Side-chain recognition between a minibinder and a YciI-like protein

A largely helical protein surface poses a mixed chemical problem. At this site on a YciI-like protein from Neobacillus, aromatic rings, methionines and small alanines lay among amides and charged groups, and a partner had to cover the nonpolar surface without stranding the polar groups away from water.

Target sequence: MEQLYFLETAIPKKENWLQNMTEEEKAVMAQHFAYVNQLFSEGKIFFSGACTDGAMGIIIYQAESYESAFEMFQNDPLVKSGITNTDLHPFKAGHMQ

Starting binder, 63 residues: MRSDDEIIEDFPEFYADFFKGMDKEDVLDLVEPILDVMEETGELKDPELREEIMRRVREILDR

Co-folded model of the target and the binder:
């Protein structure tokens, strides 16, 4: 079992951001979700989701190395745009159903 | 790959809820490119499924 996991976080920079997105930000979010769906179909994403209170979105990448995960992270349209605070961390699940 | 049943149950609820508070036509415009990618990847092969997804998105936005 040599698959590693990496957590991307995306945290809004502005209060009530989801209710107040600009047209440019909406376009970035659409491209972001399209990217996420593409990677998921390729088996590169273990899990993705978002806090329902708007606090953050997350992606758990499956990758062989940090460098591979970082490349996927850097290519995320959300990360490229800078409209949210994004970061990438090594991840390990403690419990899952 | 998600099944057709999973897509029809989950996709409309997630995206309509995630974008609640936006103008309805803006939400529909954001959802269409996502569906385009799903067709390109083969996850969404049936045009009737795509139409049903859009119908449910509109239904949720009208609530």
């Amino acid at each position: 079992m040599e698959q590693l996991y990496f957590l991307e976080t995306a945290i809004p920079k502005k209060e009530n951001w989801l209710q107040n997105m600009t047209e440019e930000e909406k376009a970035v979010m659409a491209q972001h979700f399209a990217y996420v769906n593409q990677l998921f179909s390729e088996g590169k994403i273990f899990f993705s989701g978002a806090c329902t209170d708007g606090a953050m979105g997350i992606i758990i990448y499956q990758a062989e190395s940090y460098e591979s995960a970082f490349e996927m992270f850097q290519n995320d349209p959300l990360v490229k745009s800078g409209i949210t605070n994004t970061d990438l961390h090594p991840f390990k699940a403690g419990h899952m159903q | 790959m998600r099944s057709d049943d999973e897509i029809i149950e989950d996709f409309p609820e997630f995206y309509a809820d995630f974008f609640k508070g936006m103008d309805k036509e803006d939400v529909l415009d954001l959802v269409e490119p996502i569906l385009d990618v799903m067709e390109e990847t083969g996850e969404l092969k049936d045009p009737e499924l795509r139409e049903e997804i859009m119908r449910r998105v509109r239904e949720i936005l009208d609530r």

In the starting model, aromatic residues of the binder's first helix gathered around target Phe33, while its second helix ran along the target from Lys26 to Gln38. Each design was made from the best one so far, called the baseline, and compared with it. All structures and outcomes were computed, and none was confirmed by experiment.

1. F18E+T41Q altered both binder helices. Phe18 had rested against target Leu18, Phe33 and Ala50, and Thr41 against target Gln38. The design was predicted to bind less strongly than the baseline. It could not be placed reliably on the target. Exchanging a ring for a carboxylate among nonpolar neighbors may have been costly in this setting, but the two substitutions were not separated.

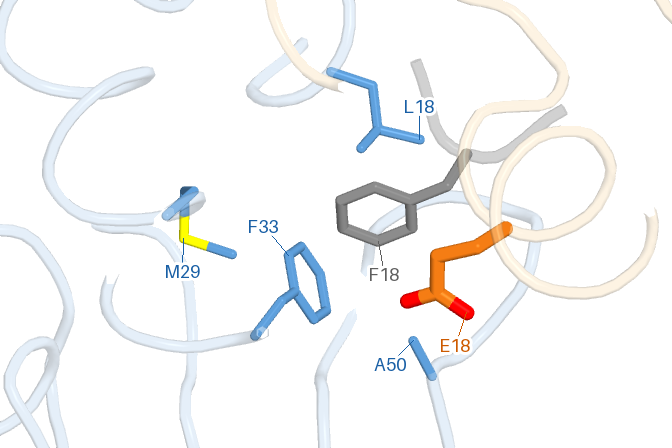
F18E near target Leu18, Met29, Phe33 and Ala50, with the old side chain in gray, the new one in orange and target residues in blue. These views use one predicted model apiece and draw its polar contacts as dashes; the text follows the consensus of the predictions, so the two can differ.

2. F14A reduced a first-helix ring, which had touched target Phe33, to a methyl group. The calculations indicated that this disfavored complex formation. No dependable arrangement emerged, but as the only substitution it suggested that the ring supported either the interface or the binder's own fold.

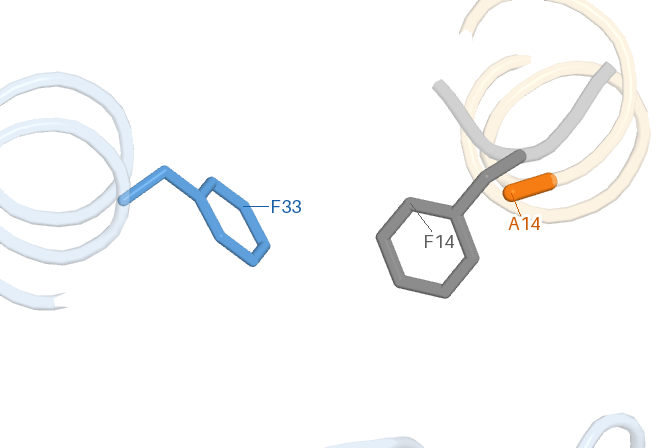
F14A beside target Phe33, with the variant laid onto the baseline pose.

3. I34S+V37F redistributed bulk along the second helix, where Ile34 had met target Phe33 and Val37 had met target Ala34. Against the baseline, predicted binding was worse. The geometry remained uncertain. A phenyl ring may have been too large for the close approach to the target helix, although its effect could not be distinguished from that of the serine.

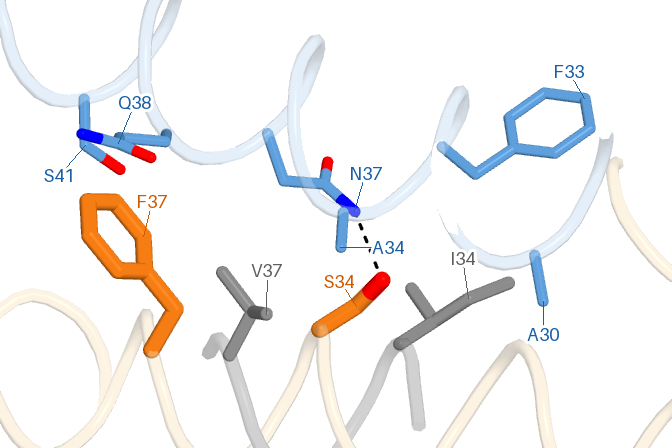
I34S+V37F with target Ala30, Phe33, Ala34, Asn37 and Gln38.

4. F18V+L30W+I34L changed three nonpolar shapes. Binder Phe18 had contacted target Leu18, Phe33 and Ala50, Leu30 had lain against target Lys26 and Ala30, and Ile34 against target Phe33. With these substitutions, binding was expected to be poorer. The model settled on no convincing complex, which suggested that hydrophobic character alone could not replace a fit in shape.

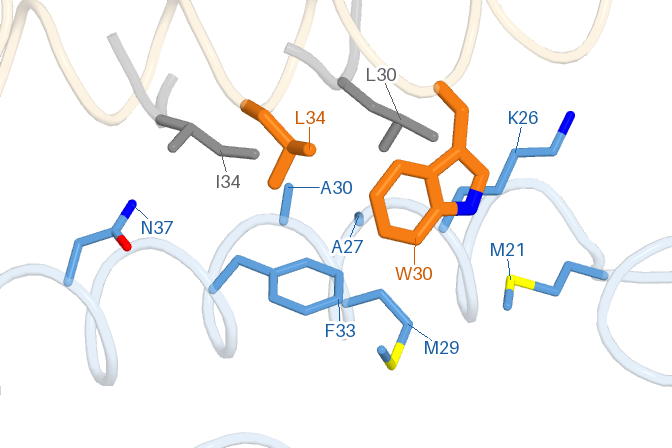
L30W and I34L among target Met21, Lys26, Met29, Ala30 and Phe33.

5. L30K+E43R introduced two positive charges, replacing Leu30, which adjoined target Lys26 and Ala30, and the loop residue Glu43, which grazed target Asn37. Predicted binding moved downward. The new contacts could not be assigned. Lysine at position 30 would plausibly have sacrificed nonpolar contact while approaching the like charge of target Lys26, though the arginine may also have contributed.

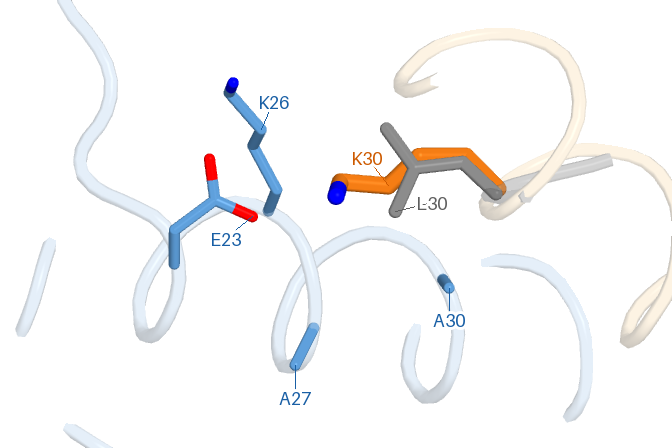
L30K laid onto the baseline pose, near target Glu23, Lys26, Ala27 and Ala30.

6. F19Y+D26N added a hydroxyl to first-helix Phe19, a neighbor of target Met21 and Phe33, and neutralized second-helix Asp26, which had formed a salt bridge with target Lys26 close to target Glu23. The modelled complex was probably looser than the baseline. Its structure was too uncertain to interpret, leaving loss of the ion pair and burial of a hydroxyl as possible causes.

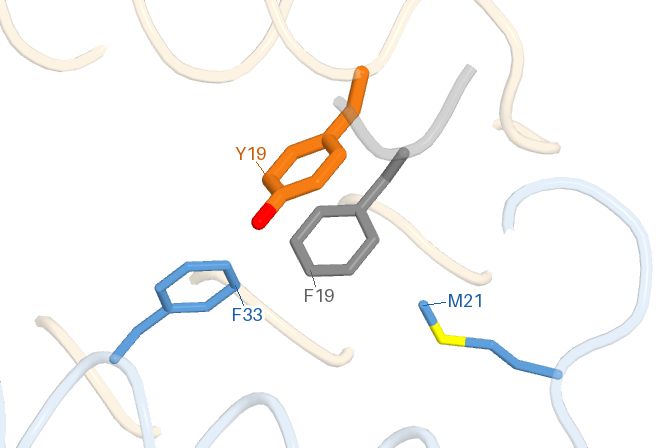
F19Y with target Met21 and Phe33.

7. G21A+P33M replaced two binder residues that had offered little contact. Gly21, at the end of the first helix, had no steady partner, and Pro33, within the second, only brushed target Ala34. This design was predicted to bind more strongly and became the baseline. The binder shifted, with Met33 lying against target Lys26 and Ala21 just reaching target Gln19. Binder Asp29 gained a salt bridge to target Lys26, albeit near target Glu23, and binder Met22 traded target Lys26 for Leu18. Binder Arg2 lost its hydrogen bond to target Asn37, and Phe19 its contact with target Met21. Glycine and proline are both poor helix formers, so either substitution may also have steadied the backbone.

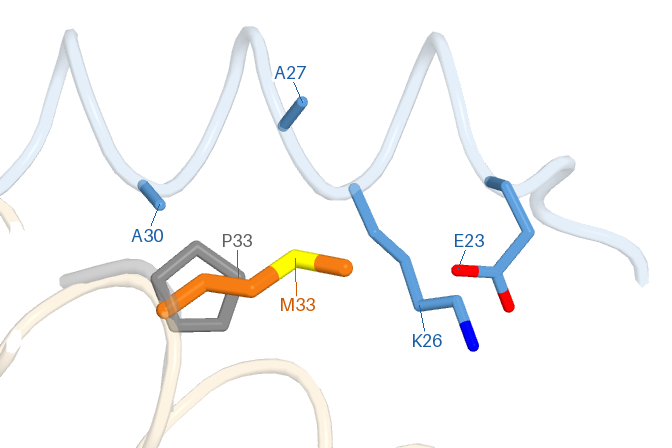
P33M near target Glu23, Lys26, Ala27 and Ala30, with the old binder laid onto the new pose.

8. F18E was made alone on the shifted binder, in which Phe18 touched target Ala50 and Cys51. The calculations indicated that it favored complex formation, and it was retained. Glu18 lay against target Leu18, binder Asp17 reached target Thr52 and Met33 reached target Ala27, while Phe19 parted from target Phe33. The ring at position 18 had already left target Phe33, which may have made it dispensable. The contrast with design 1 could have reflected either the new setting or the absence of T41Q.

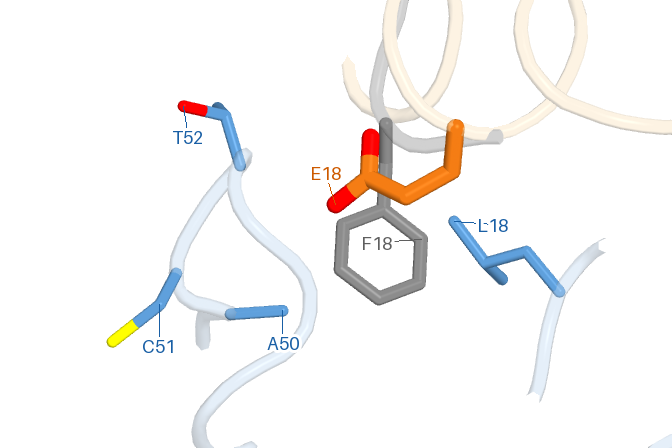
F18E with target Leu18, Ala50, Cys51 and Thr52.

9. L30D put a short acidic side chain where leucine had covered target Lys26, Met29 and Ala30. Relative to the baseline, computed binding was far worse. No trustworthy placement was found. Together with design 5, this suggested that position 30 needed nonpolar bulk and that a charge of either sign was costly to bury there.

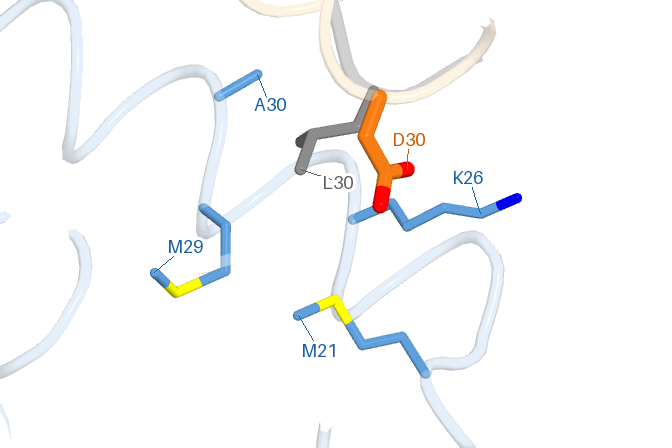
L30D laid onto the baseline pose, among target Met21, Lys26, Met29 and Ala30.

10. R2H+F11K+I34K changed the loop residue Arg2, which had leaned on target Phe40, and two binder residues beside target Phe33: Phe11 and Ile34, the latter also touching target Ala30. With all three in place, binding was expected to be far poorer. The model gave no reliable complex. Two ammonium groups beside one aromatic ring probably carried a heavy desolvation cost, but no single substitution could be blamed.

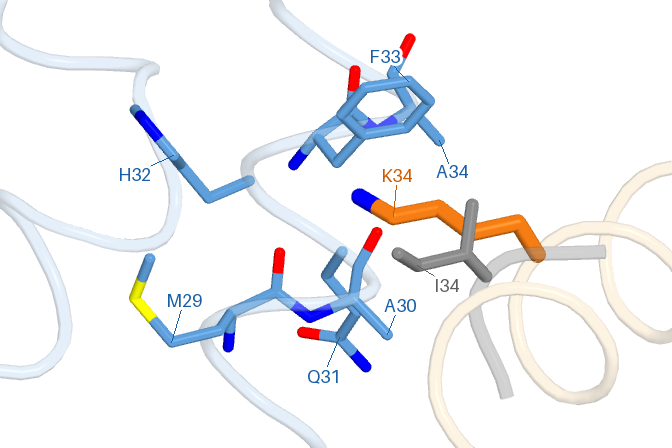
I34K laid onto the baseline pose, opposite target residues Met29 through Ala34.

11. E43Q converted a loop carboxylate to an amide. In this baseline, Glu43 lay against target Gln38 and formed hydrogen bonds to that residue's backbone and to target Asn37. The predicted direction of binding was upward, and the substitution was carried forward. Gln43 kept those interactions and added a hydrogen bond to the backbone of target Ala34. An amide can donate to a backbone carbonyl where a carboxylate cannot, which probably outweighed the packing lost between binder Asp17 and target Thr52, and between binder Asp26 and Asp29 and target Lys26.

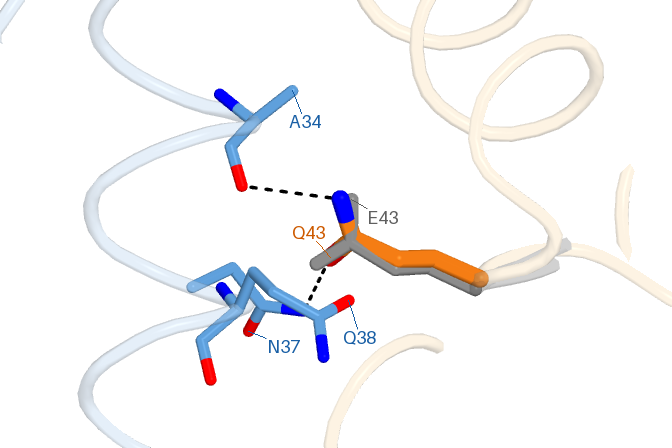
E43Q with target Ala34, Asn37 and Gln38.

12. I7V+M38Y+Q43T altered first-helix Ile7, which skimmed target Asn37, second-helix Met38, which met target Ala34, and the hydrogen-bonding Gln43. The calculations marked this design as probably far looser than the baseline. Val7 still skimmed target Asn37, Tyr38 touched target Ala34 and Asn37, and Thr43 had no lasting contact. The likeliest cause was that threonine was too short to maintain the loop's hydrogen bonds.

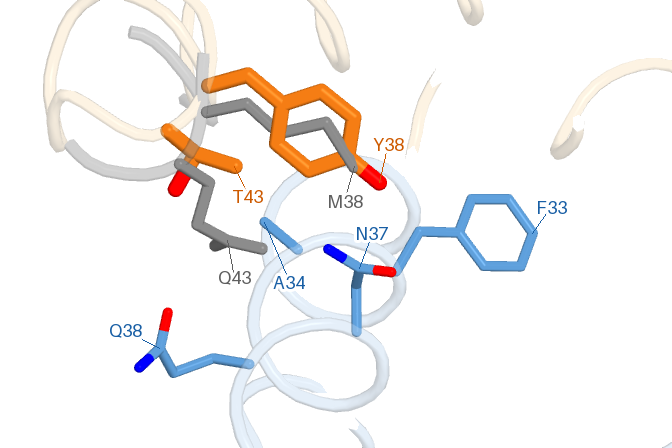
M38Y and Q43T beside target Phe33, Ala34, Asn37 and Gln38.

13. Y15T+M33W+V37L removed a first-helix ring from beside target Phe33 and enlarged two second-helix residues. Met33 had contacted target Lys26 and Ala27, and Val37 target Gln31 and Ala34. The design was predicted to bind far less strongly than the baseline. Its position on the target was unresolved, and both lost aromatic contact and crowding between the helices were plausible reasons.

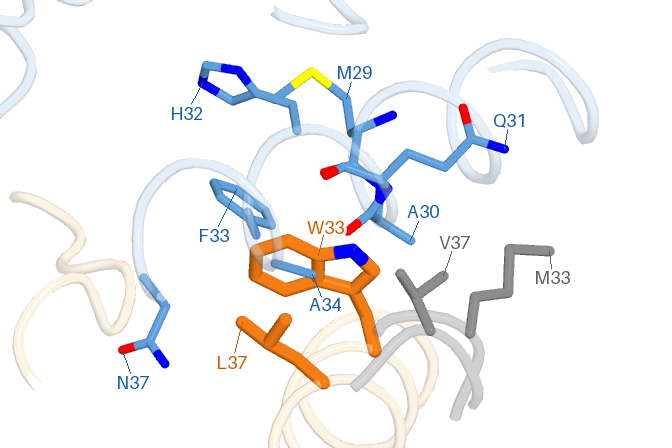
M33W and V37L laid onto the baseline pose, along target Met29 through Ala34 and Asn37.

14. M22F placed a ring in the loop between the binder's first two helices, where Met22 had touched target Leu18. The calculations indicated that this strongly disfavored complex formation. Yet Phe22 reached target Leu18, Met21 and Met29, binder Glu18 gained contact with target Phe33, and Asp26 with target Lys26. These contacts did not explain the result, and showed that a more extensive interface need not be predicted to be a better one.

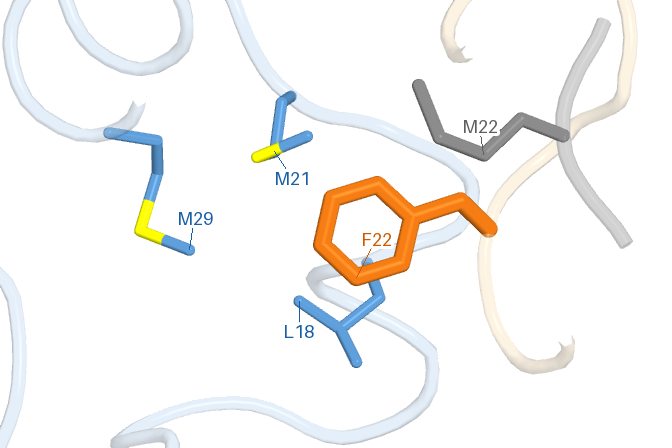
M22F with target Leu18, Met21 and Met29.

15. M22L+D26N changed the same neighbor of target Leu18 and removed the charge through which Asp26 had paired with target Lys26. Compared with the baseline, modelled binding was worse. Leu22 kept its partner, and Asn26 held the lysine by a hydrogen bond instead. Binder Phe11 and Phe14 reached target Asn37 and Gly49, respectively, but Leu30 left target Lys26 and Ala21 lost a backbone hydrogen bond that it had been making to target Gln19. Loss of that bond or of the salt bridge could have been responsible.

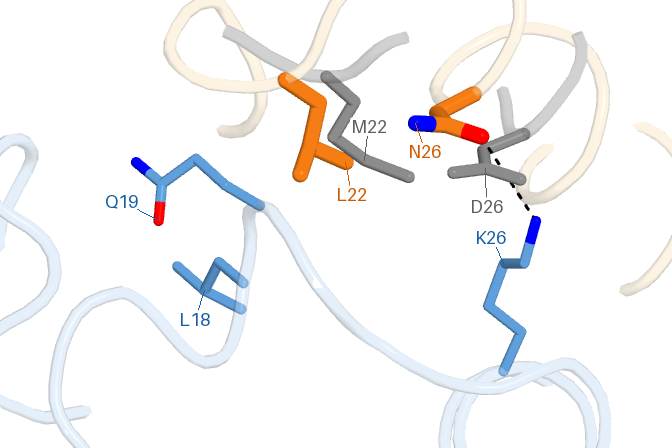
M22L+D26N with target Leu18, Gln19 and Lys26.

16. M22I replaced the methionine beside target Leu18 with a β-branched residue. With this substitution, binding was expected to be far poorer. Ile22 touched target Leu18 and Gln19, but the backbone hydrogen bond between binder Ala21 and target Gln19 was again missing. Taken together, the three replacements suggested that the loop was best served by methionine's flexible, unbranched chain.

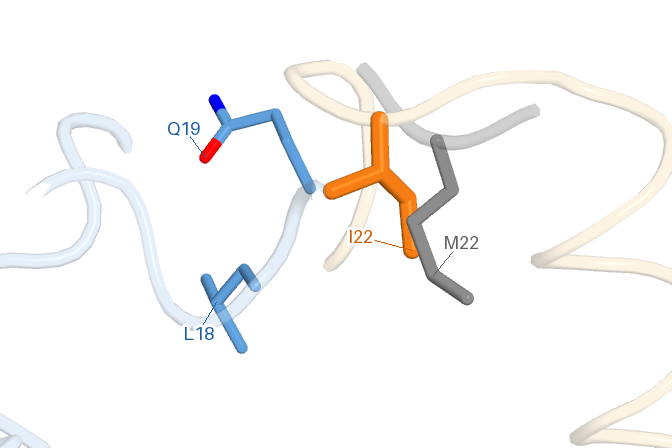
M22I with target Leu18 and Gln19.

17. Q43M kept roughly the length of the loop glutamine but removed the amide that had bonded to target Asn37 and the backbone of target Ala34 and Gln38. Predicted binding moved sharply downward. No credible bound arrangement remained. Alongside designs 11 and 12, this implied that position 43 needed hydrogen-bonding ability as well as reach.

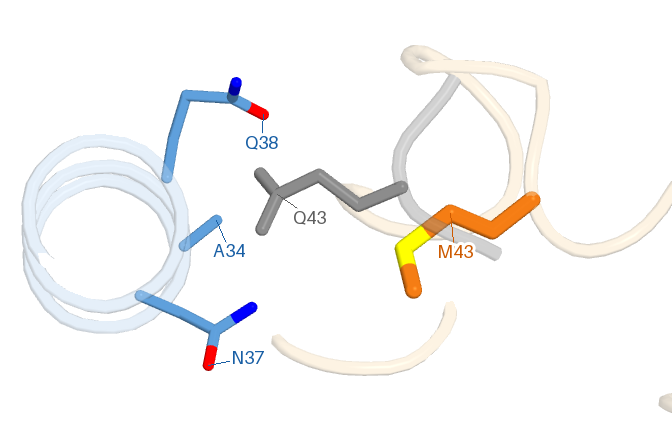
Q43M laid onto the baseline pose, near target Ala34, Asn37 and Gln38.

18. D4N+I7V+M33N changed first-helix Asp4 and Ile7, in glancing contact with target Ser41 and Asn37, respectively, and Met33, which had covered target Lys26 and Ala27. The computed complex was probably far looser than the baseline. Asn4 formed a hydrogen bond to target Asn37 and met Ser41, and Val7 met target Phe40, whereas Asn33 scarcely reached target Ala27 and Ala30. The gains near the amino terminus apparently failed to offset the loss of methionine's long nonpolar chain.

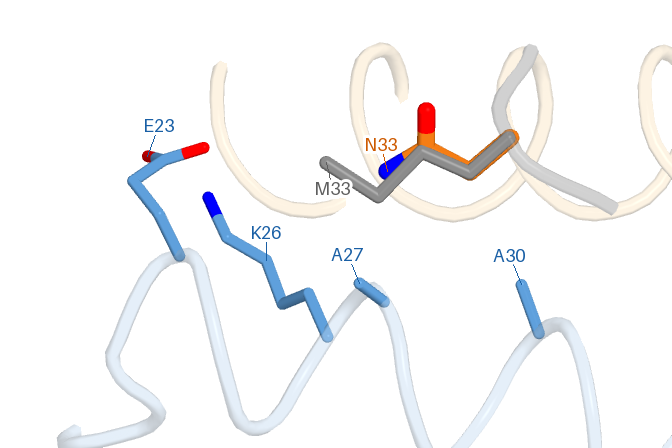
M33N with target Glu23, Lys26, Ala27 and Ala30.

19. D29E+I34S+T41Q altered the second helix. Asp29 had paired with target Lys26 near Glu23, Ile34 had contacted target Ala30 and Phe33, and Thr41 by then had no steady partner. The design was predicted to bind more strongly and replaced the baseline. Glu29 and Ser34 kept their predecessors' partners, and Gln41 lightly touched target Gln31 and Ala34. Binder Ile7, Asp17 and Leu30 gained contacts with target Ser41, Thr52 and Phe33, respectively. The small serine may have let Leu30 approach the ring, but credit could not be apportioned. I34S and T41Q had each appeared in an unfavorable design, so those combinations had been poor guides to their use in this one.

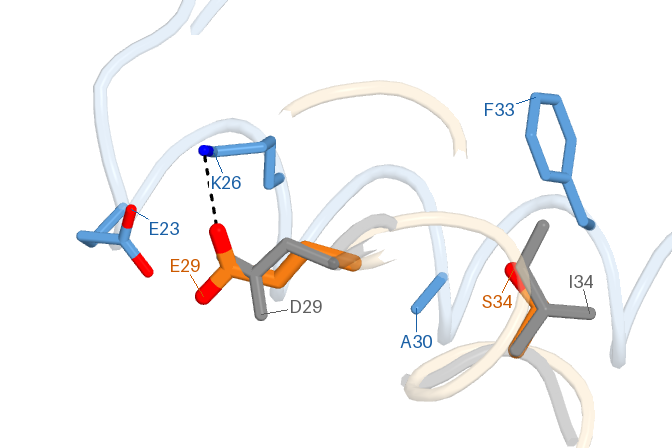
D29E and I34S with target Glu23, Lys26, Ala30 and Phe33.

Design 19 was the best overall, carrying F18E+G21A+D29E+P33M+I34S+T41Q+E43Q. It was predicted to bind far better than the starting binder, and its interface was modelled with moderate confidence.

Final sequence: MRSDDEIIEDFPEFYADEFKAMDKEDVLELVEMSLDVMEEQGQLKDPELREEIMRRVREILDR

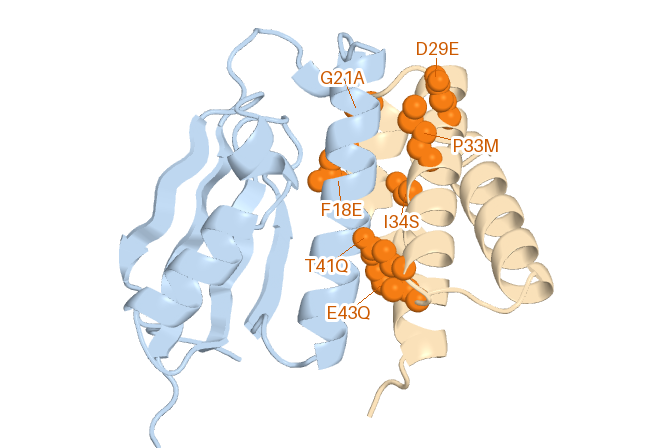
The whole final complex, with the target in pale blue, the binder in pale orange and side chains that differ from the start as orange spheres.

The predictions favored a binder that laid a mostly nonpolar face along the target helix. Binder Leu30 and Met33 covered the stretch beginning at target Lys26, Val37 and Met38 flanked target Ala34, and the rings of Phe11 and Tyr15 met target Phe33, beside which a small serine was accommodated at position 34. Polar anchors bordered this face: acids at binder positions 26 and 29 for target Lys26, the Ala21 backbone for target Gln19, and glutamine at 43 for target Asn37 and the nearby backbone. Near target Leu18, the predictions preferred flexible methionine at 22 and, once the binder had shifted, glutamate at 18.

Single substitutions argued against an acid at binder position 30, a ring or β-branch at 22, a nonpolar chain at 43 and, in the starting binder, removal of the ring at 14. Combined substitutions argued less directly against lysine at 11, 30 or 34, a neutral residue at 26, a short side chain at 15, 33 or 43, and extra bulk at 37.